Supplementary Note: Sequential replacements in a 65-residue minibinder against a plant SHSP domain

The target is an SHSP domain-containing protein from Mesangiospermae, the large group that holds most flowering plants. Small heat shock proteins are chaperones that help keep unfolding proteins from aggregating.

Target sequence: MSSHNGCMISGVMKNAYGPVTAAKTIYEDEEGYLIIISLPFVDLQRVKVSWRNTLTHGIIKVSGVSLSRMPFIKRHDRTFQLTDPASEHCPPGEFVREIPLSTRIPEDANIKAYYDGPGSVLEILVPKLREGPEEHERNCC

Starting binder sequence: SILERLLKQYILLEIGPIQYDEDGNPYFIVILYDEEQDQIRYYYFSEYGRVLKVEFYVKEESENQ

A model of the two together, with the target as the first chain:
Amino acid sequence: MSSHNGCMISGVMKNAYGPVTAAKTIYEDEEGYLIIISLPFVDLQRVKVSWRNTLTHGIIKVSGVSLSRMPFIKRHDRTFQLTDPASEHCPPGEFVREIPLSTRIPEDANIKAYYDGPGSVLEILVPKLREGPEEHERNCC
Amino acid sequence: SILERLLKQYILLEIGPIQYDEDGNPYFIVILYDEEQDQIRYYYFSEYGRVLKVEFYVKEESENQ
């Protein structure tokens, strides 16, 4: 009965190594992207979103601090003790995640971010550059 | 300009002085307030008015009805 490894990963994740912080899922439509990022245990006041463009694509950057787990918590009228402070995911401390997108971000984009406490996810809405329909270059000066 | 379009959306709080990054490239920061989301946004501009980077801090969505 070992006390040091009670978590085994099998199936499609069996070759994954190391802790996971800020795991992401990206959805898109014609107008933009919805990025959903798992951030449990985060110090919400220190979550920062930034973005920049390269020549070909935009990059969203999320940074923050994952909090140390409490040594004891009360839930369901019981008190539970932390068994492994080295946490399998979101280890305590600073983190940075860069998320490249397939297209550039408009320079006047209004990127919006919302943290959903119950789901412990950060949602980021990122607009795409719209292909201008008409008239981007007629012979009008 | 890009800044003129941003000022139609946001409230200007500050235009900072020219600063230099670690590679010596000049930039300045424009601090804007987004009334809709109650957020302060930091726009990093090149000396020629291009947006280099934007950042802001996240707020929890207060969605309870």

The site combines two target strand segments, K48 to R52 and K112 to Y115, with the loops L44 to V47 and R104 to I111, plus L122 and E123. It is mixed in character: basic at R46, K48 and K112, acidic at E107, D108 and E123, and greasy or aromatic at V49, W51, I111, A113 and Y114. In the starting model, the binder's helix 1 lies by E107 and D108, while its strand 5 pairs with the target strand around V49 and W51. Structures and outcomes alike are a prediction model's reading of the interface, not laboratory measurements. Each trial applies its replacements to the best design so far.

Trial 1. The replacements are R41Q + E55L. In the starting binder, R41 on strand 4 hydrogen-bonds to target N110 and to the backbone of I111, and E55 on strand 5 forms a salt bridge with K48 and packs against S50. Together they are predicted to be harmless, with no real change, and the starting design stays the best so far. The binder settles in a different pose, where Q41 has no steady contact and L55 rests against Y114. Leucine cannot pair with K48 by charge, but the altered pose prevents a residue-by-residue explanation.

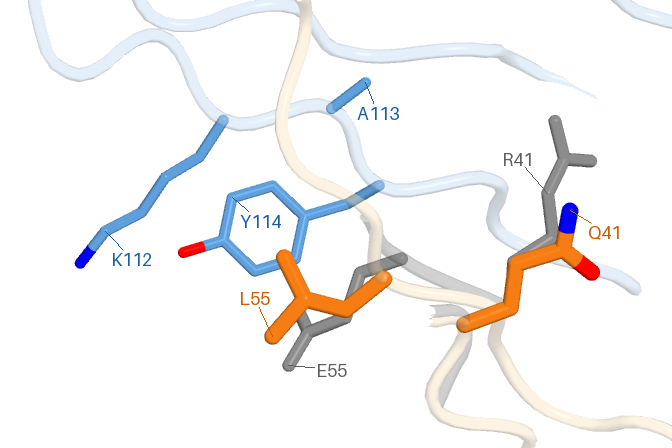
Close-up of R41Q and E55L, with the old binder laid onto the new pose, old side chains gray, new ones orange, and target residues K112, A113 and Y114 blue. Throughout, dashed lines are the polar contacts of just the one model drawn; the discussion ignores those that don't recur across predictions.

Trial 2. The replacements are Q37F + F56L. Q37, in a binder loop, packs against K112; F56, on strand 5, pairs backbone to backbone with V49 and packs on V49, I111 and A113. The pair is predicted to be strongly harmful and is not kept. The model does not settle on a binding arrangement, so no new contacts can be read. Leucine's smaller, non-aromatic side chain may fill the greasy patch less well, though Q37F could equally be at fault.

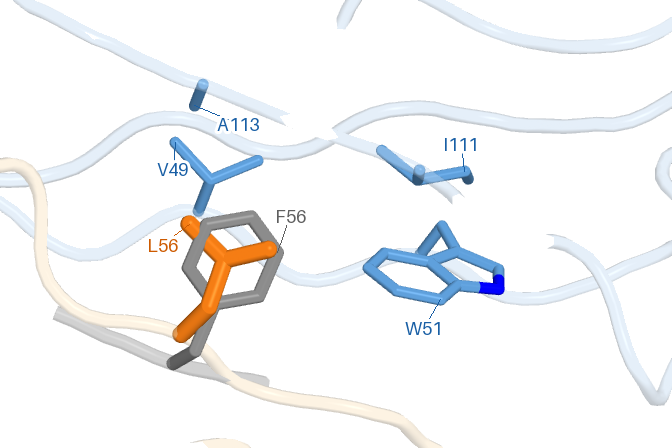
Close-up of F56L with target residues V49, W51, I111 and A113.

Trial 3. The replacements are R5K + R41H. R5, on helix 1, forms a salt bridge with D108, and R41 holds its hydrogen bonds to N110 and the I111 backbone. The outcome is predicted to be neutral, and the best design so far is unchanged. K5 and H41 touch the same target residues only weakly. Binder D34 gains a hydrogen bond to N110, while V58 loses L44 and E61 loses its backbone pairing with Y115. The new bond at N110 possibly offsets some of what is lost.

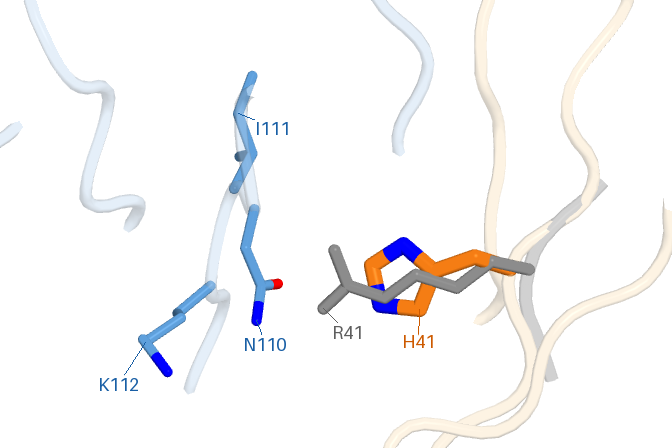
Close-up of R41H with target residues N110, I111 and K112.

Trial 4. The replacements are E55K + Y57L, neighbors on strand 5. E55 bridges to K48 and packs on S50; Y57 packs on R46 and K48. This pair is predicted to diminish binding, and it is set aside. The pose shifts: K55 now packs on Y114 with its positive charge close to that of K112, and L57 lies against K112. Repulsion between the two lysines is a plausible contributor, but the trial does not separate it from the loss of tyrosine.

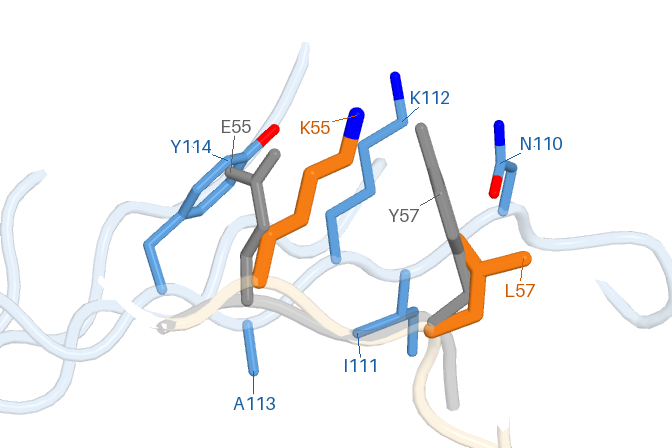
Close-up of E55K and Y57L, with the old binder laid onto the new pose, and target residues N110, I111, K112, A113 and Y114.

Trial 5. The replacements are D34S + E36L. D34, on strand 3, only grazes N110, whereas E36, in the following loop, forms a salt bridge with K112. They are predicted to be harmless, leaving the best design so far as it was. Neither S34 nor L36 makes a steady contact, and Q37 also loses its packing on K112. The salt bridge may therefore contribute little in this model, perhaps because its charges are also satisfied by water.

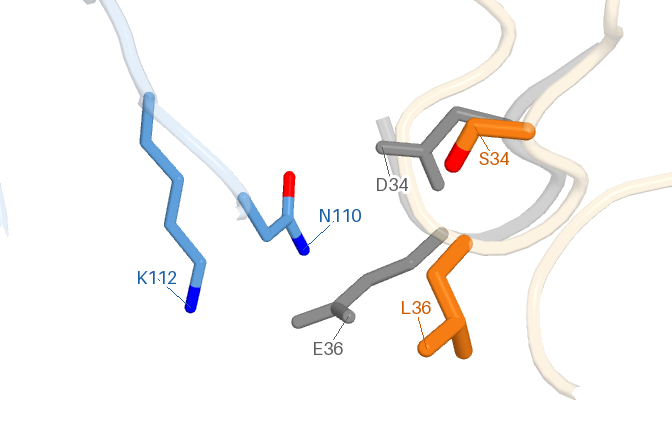
Close-up of D34S and E36L with target residues N110 and K112.

Trial 6. The replacements are Q9R + E61R. Q9, on helix 1, lightly touches D108 and N110; E61, in the loop after strand 5, packs on Y114 and pairs through its backbone with Y115. The combination is predicted to be helpful and becomes the best design so far. R9 hydrogen-bonds to the D108 backbone and packs on N110, despite lying near the like-charged R130. R61 keeps the backbone pairing and adds salt bridges to D116 and E123, and V58 exchanges L44 for V49, A113 and Y114. Positive charge facing D116 and E123 is a likely advantage, although the two arginines arrive together.

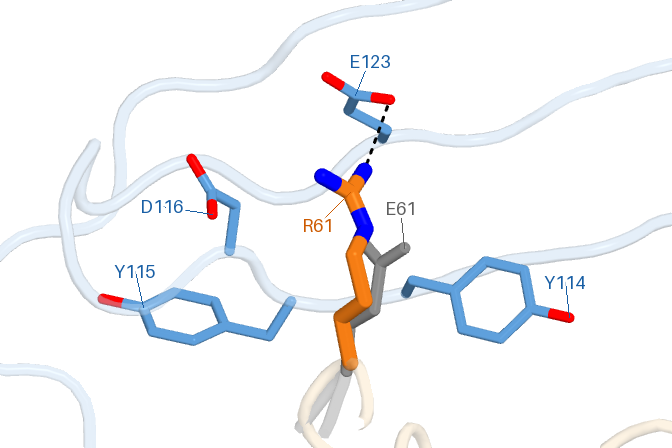
Close-up of E61R with target residues Y114, Y115, D116 and E123.

Trial 7. The replacements are R41A + E60Y. R41 now hydrogen-bonds to the I111 backbone, and E60, in the loop beside R61, packs on L44. Binding is predicted to diminish, so both are dropped. A41 has no steady contact; Y60 keeps L44 and adds Y115, but Y57 no longer packs on R46, nor V58 on Y115. Alanine is too short and nonpolar to replace arginine's hydrogen bond, which may explain part of the loss.

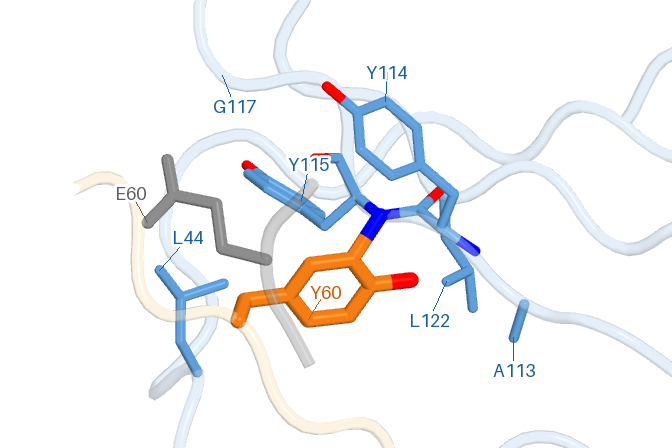
Close-up of E60Y with target residues L44, A113, Y114, Y115, G117 and L122.

Trial 8. The replacements are R9F + R50K. R9 hydrogen-bonds to the D108 backbone and packs on N110 near R130; R50, in a loop, forms a salt bridge with E107 while lying near the like-charged R104. The prediction is essentially level, and the best design so far stands. F9 and K50 make only faint contacts with D108 and E107. Y10 gains packing on N110 and R61 on Y114, while F56 loses I111 and V58 loses Y115. These gains and losses may roughly cancel.

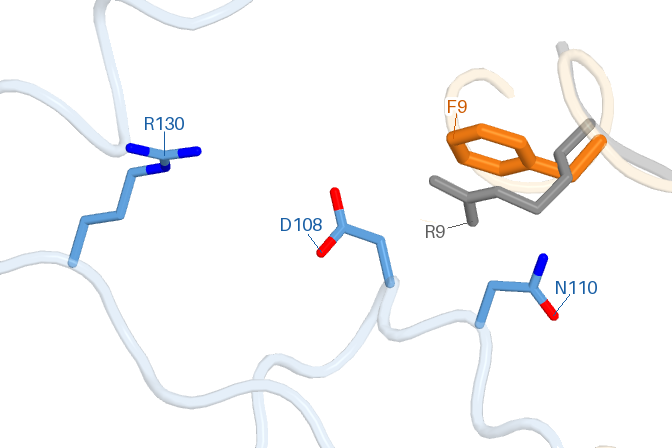
Close-up of R9F with target residues D108, N110 and R130.

Trial 9. The replacements are I2K + R9N, both on helix 1. I2 packs on E107, and R9 holds the D108 backbone and N110. They are predicted to be harmful and are not carried forward. K2 forms a salt bridge with E107, but N9 has no steady contact, L6 leaves D108, and both R50 and V51 lose their bonds to E107. One new charge pair apparently does not make up for the wider losses; which replacement causes them is unresolved.

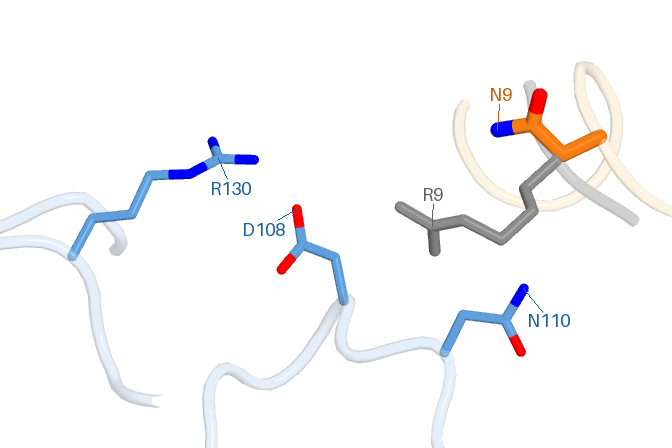
Close-up of R9N with target residues D108, N110 and R130.

Trial 10. The replacements are E55Q + R61W. E55 bridges to K48 and packs on S50; R61 pairs with the Y115 backbone and bridges to D116 and E123. The pair is predicted to be strongly harmful, and the best design so far remains. Neither Q55 nor W61 finds a steady contact. Both replacements remove a charge that had an opposite partner on the target, a likely but undivided cause.

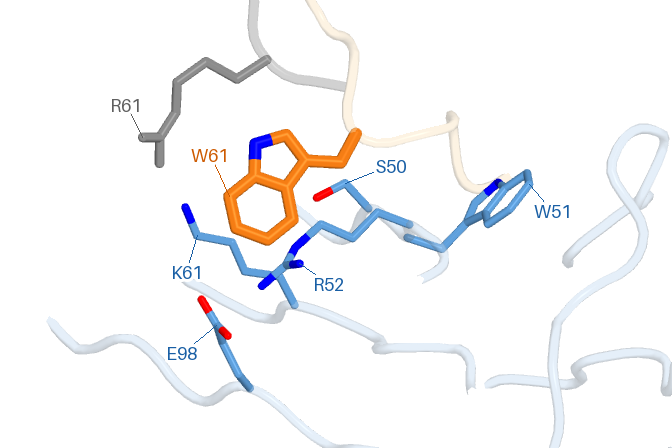
Close-up of R61W, with the old binder laid onto the new pose, and target residues S50, W51, R52, K61 and E98.

Trial 11. The replacements are V51Y + V54Y. V51 packs on E107 and bonds to it through its backbone; V54, on strand 5, packs on W51 and pairs with it backbone to backbone. This change is predicted to diminish binding severely and is rejected. Y54 still packs on W51 and its side chain hydrogen-bonds to the backbones of A109 and I111, but the strand pairing is gone. Y51 merely brushes W51, and R5, L6 and R9 lose contacts with D108. Two much larger side chains probably fit poorly here.

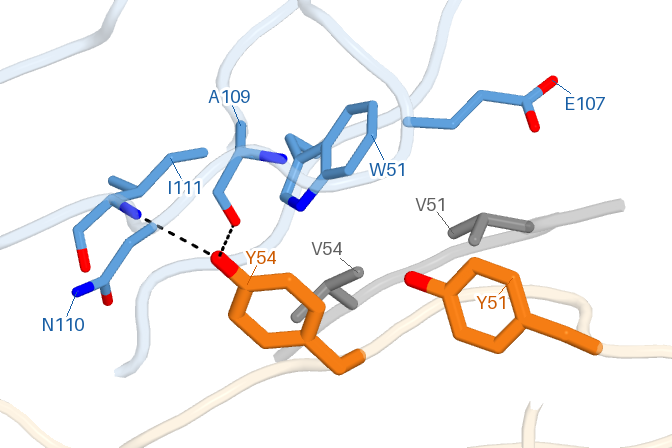
Close-up of V51Y and V54Y with target residues W51, E107, A109, N110 and I111.

Trial 12. The replacements are F56M + E60D. F56 pairs with V49 and packs on V49, I111 and A113; E60 packs on L44. They are predicted to be harmful, and neither is kept. M56 preserves all those contacts and adds K112, while D60 loses L44 and V58 loses V49 and A113. R50 also loses its salt bridge with E107. Methionine lacks phenylalanine's aromatic ring, which may matter even where the contact list looks intact.

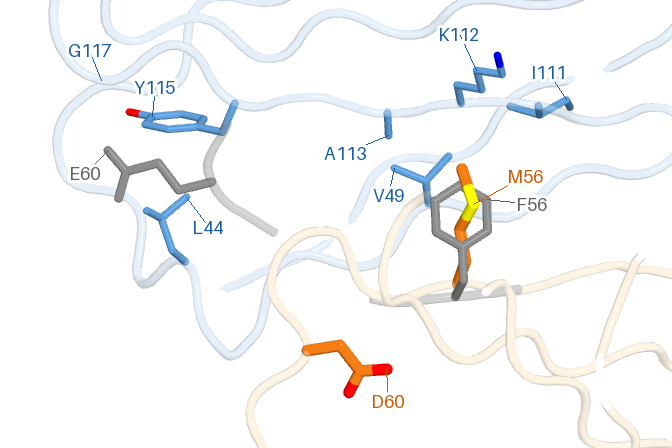
Close-up of F56M and E60D with target residues L44, V49, I111, K112, A113, Y115 and G117.

Trial 13. The replacements are F56L + E60D, at the same two positions with the same starting contacts. Again binding is predicted to diminish, and the best design so far holds. L56 keeps its pairing and packing with V49 but loses I111 and A113; D60 still packs on L44. Y57 loses R46, and V58 loses V49. Leucine's smaller side chain plausibly covers less of the greasy patch, though E60D may contribute.

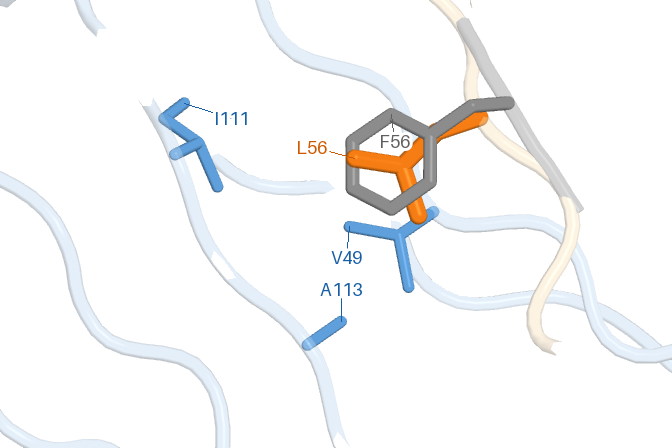
Close-up of F56L with target residues V49, I111 and A113.

Trial 14. The replacements are Q37M + K53L. Q37 packs on K112 and Y114, and K53, on strand 5, packs on S50. Together they are predicted to boost binding, and both enter the best design so far. M37 keeps the same two neighbors, L53 lies loosely near S50, W51 and R52, and R61 gains packing on Y114. Less polar side chains may suit these partly greasy surroundings, but the trial cannot say which one helps.

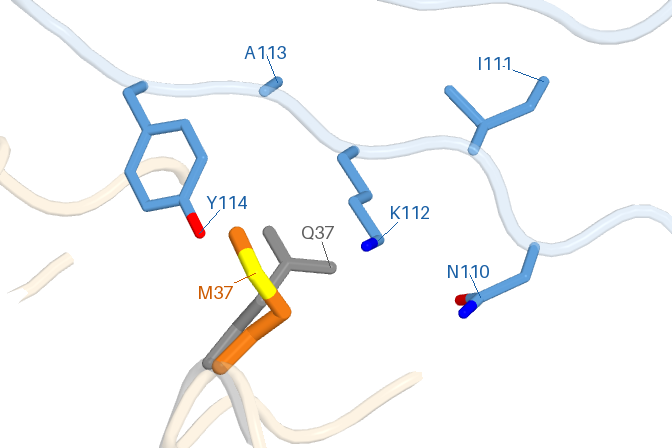
Close-up of Q37M with target residues N110, I111, K112, A113 and Y114.

Trial 15. The replacements are Q19E + Q39I. Q19, on strand 2, has no steady target contact, and Q39, on strand 4, barely reaches A113. The pair is predicted to be helpful and is carried forward. Neither E19 nor I39 touches the target steadily. R41 regains its hydrogen bond to N110, while Q65 loses packing on Y114. The contacts do not clearly explain the gain.

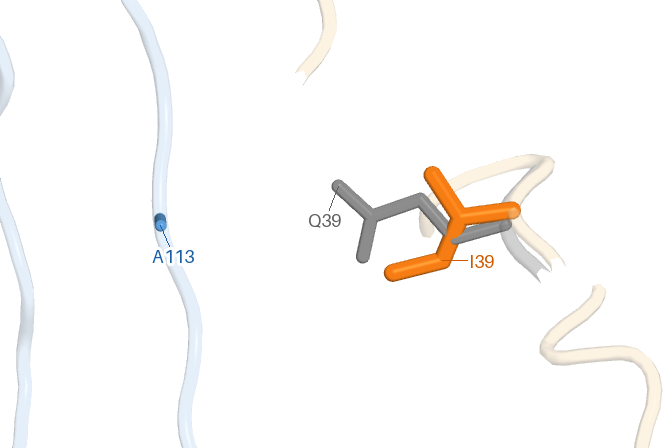
Close-up of Q39I with target residue A113.

Trial 16. The replacements are E35P + S62N, both in binder loops and both without steady target contact. They are predicted to make no real difference, so the best design so far is retained. P35 and N62 remain clear of the target, and R5 comes near the like-charged R130. A neutral result fits positions that do not meet the target.

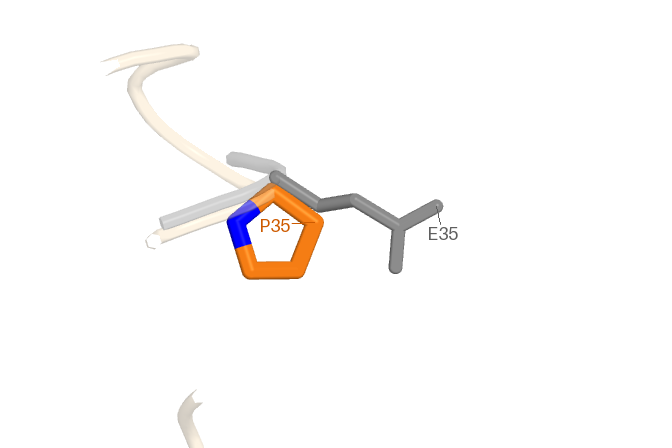
Close-up of E35P, where no target residue is close enough to be drawn.

Trial 17. The replacements are R50P + R61N. R50 bridges to E107 near R104; R61 bridges to E123, packs on Y114 and pairs with the Y115 backbone. The outcome is predicted to be strongly harmful, and both are discarded. No reliable arrangement emerges, so new contacts cannot be described. Both replacements remove a positive charge that faces an acidic residue, a likely shared weakness.

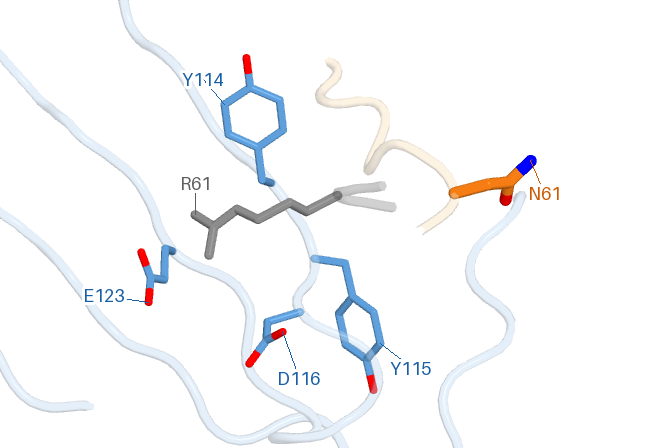
Close-up of R61N, with the variant laid onto the earlier design's pose, and target residues Y114, Y115, D116 and E123.

Trial 18. The replacements are I2V + E63A. I2 packs on E107, while E63, near the end of the chain, has no steady contact. They are predicted to be harmless, and the best design so far is not displaced. V2 packs on E107 and D108, and Q65 gains a hydrogen bond and packing at Y114. Valine is nonpolar like isoleucine, which may be why the exchange is tolerated.

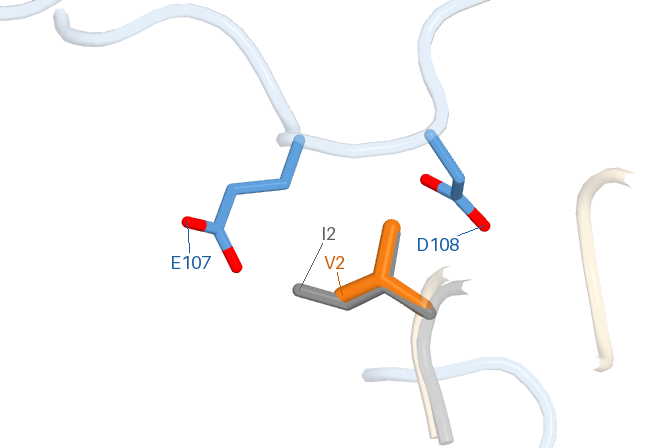
Close-up of I2V with target residues E107 and D108.

The overall best is the design from trial 15, which carries Q9R, E61R, Q37M, K53L, Q19E and Q39I and is predicted to bind far better than the start.

Final binder sequence: SILERLLKRYILLEIGPIEYDEDGNPYFIVILYDEEMDIIRYYYFSEYGRVLLVEFYVKERSENQ

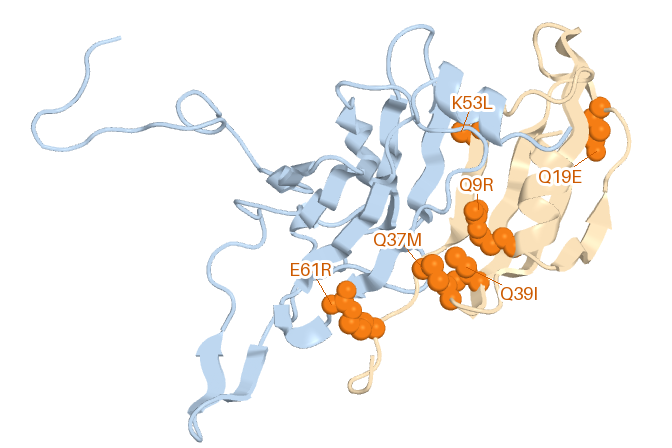
The whole final complex, with the target pale blue, the binder pale orange, and the side chains that differ from the start shown as orange spheres.

What this target wants from a binder, as the predictions favor it, is a strand that pairs with V49 and W51, flanked by side chains matched to the charges around it. At position 56, phenylalanine is favored over leucine or methionine against V49, I111 and A113, though every replacement there comes with a partner. Valines at 51 and 54 are favored over a pair of tyrosines. V58, never replaced, packs on both target strands and looks worth keeping.

Position 61 favors arginine, near E123 and Y114; tryptophan and asparagine both appear in strongly harmful pairs. At position 50, a positive side chain suits E107: lysine is tolerated, while proline appears in a failed pair. Position 9 accepts arginine or phenylalanine, but asparagine accompanies a loss. A nonpolar residue at position 2 seems safer than lysine.

Near K48, acidic E55 is a sensible choice. Lysine and glutamine there accompany losses, yet leucine is tolerated in a shifted pose. R41 is useful but not strictly required, since glutamine and histidine pass without penalty and alanine does not. Glutamate at 60 is favored over aspartate or tyrosine, again with partners involved. Methionine at 37 and leucine at 53 are favored as a pair. The main things to avoid are lost charge partners near E107 and E123, bulky replacements of the strand valines, and a smaller side chain in place of F56.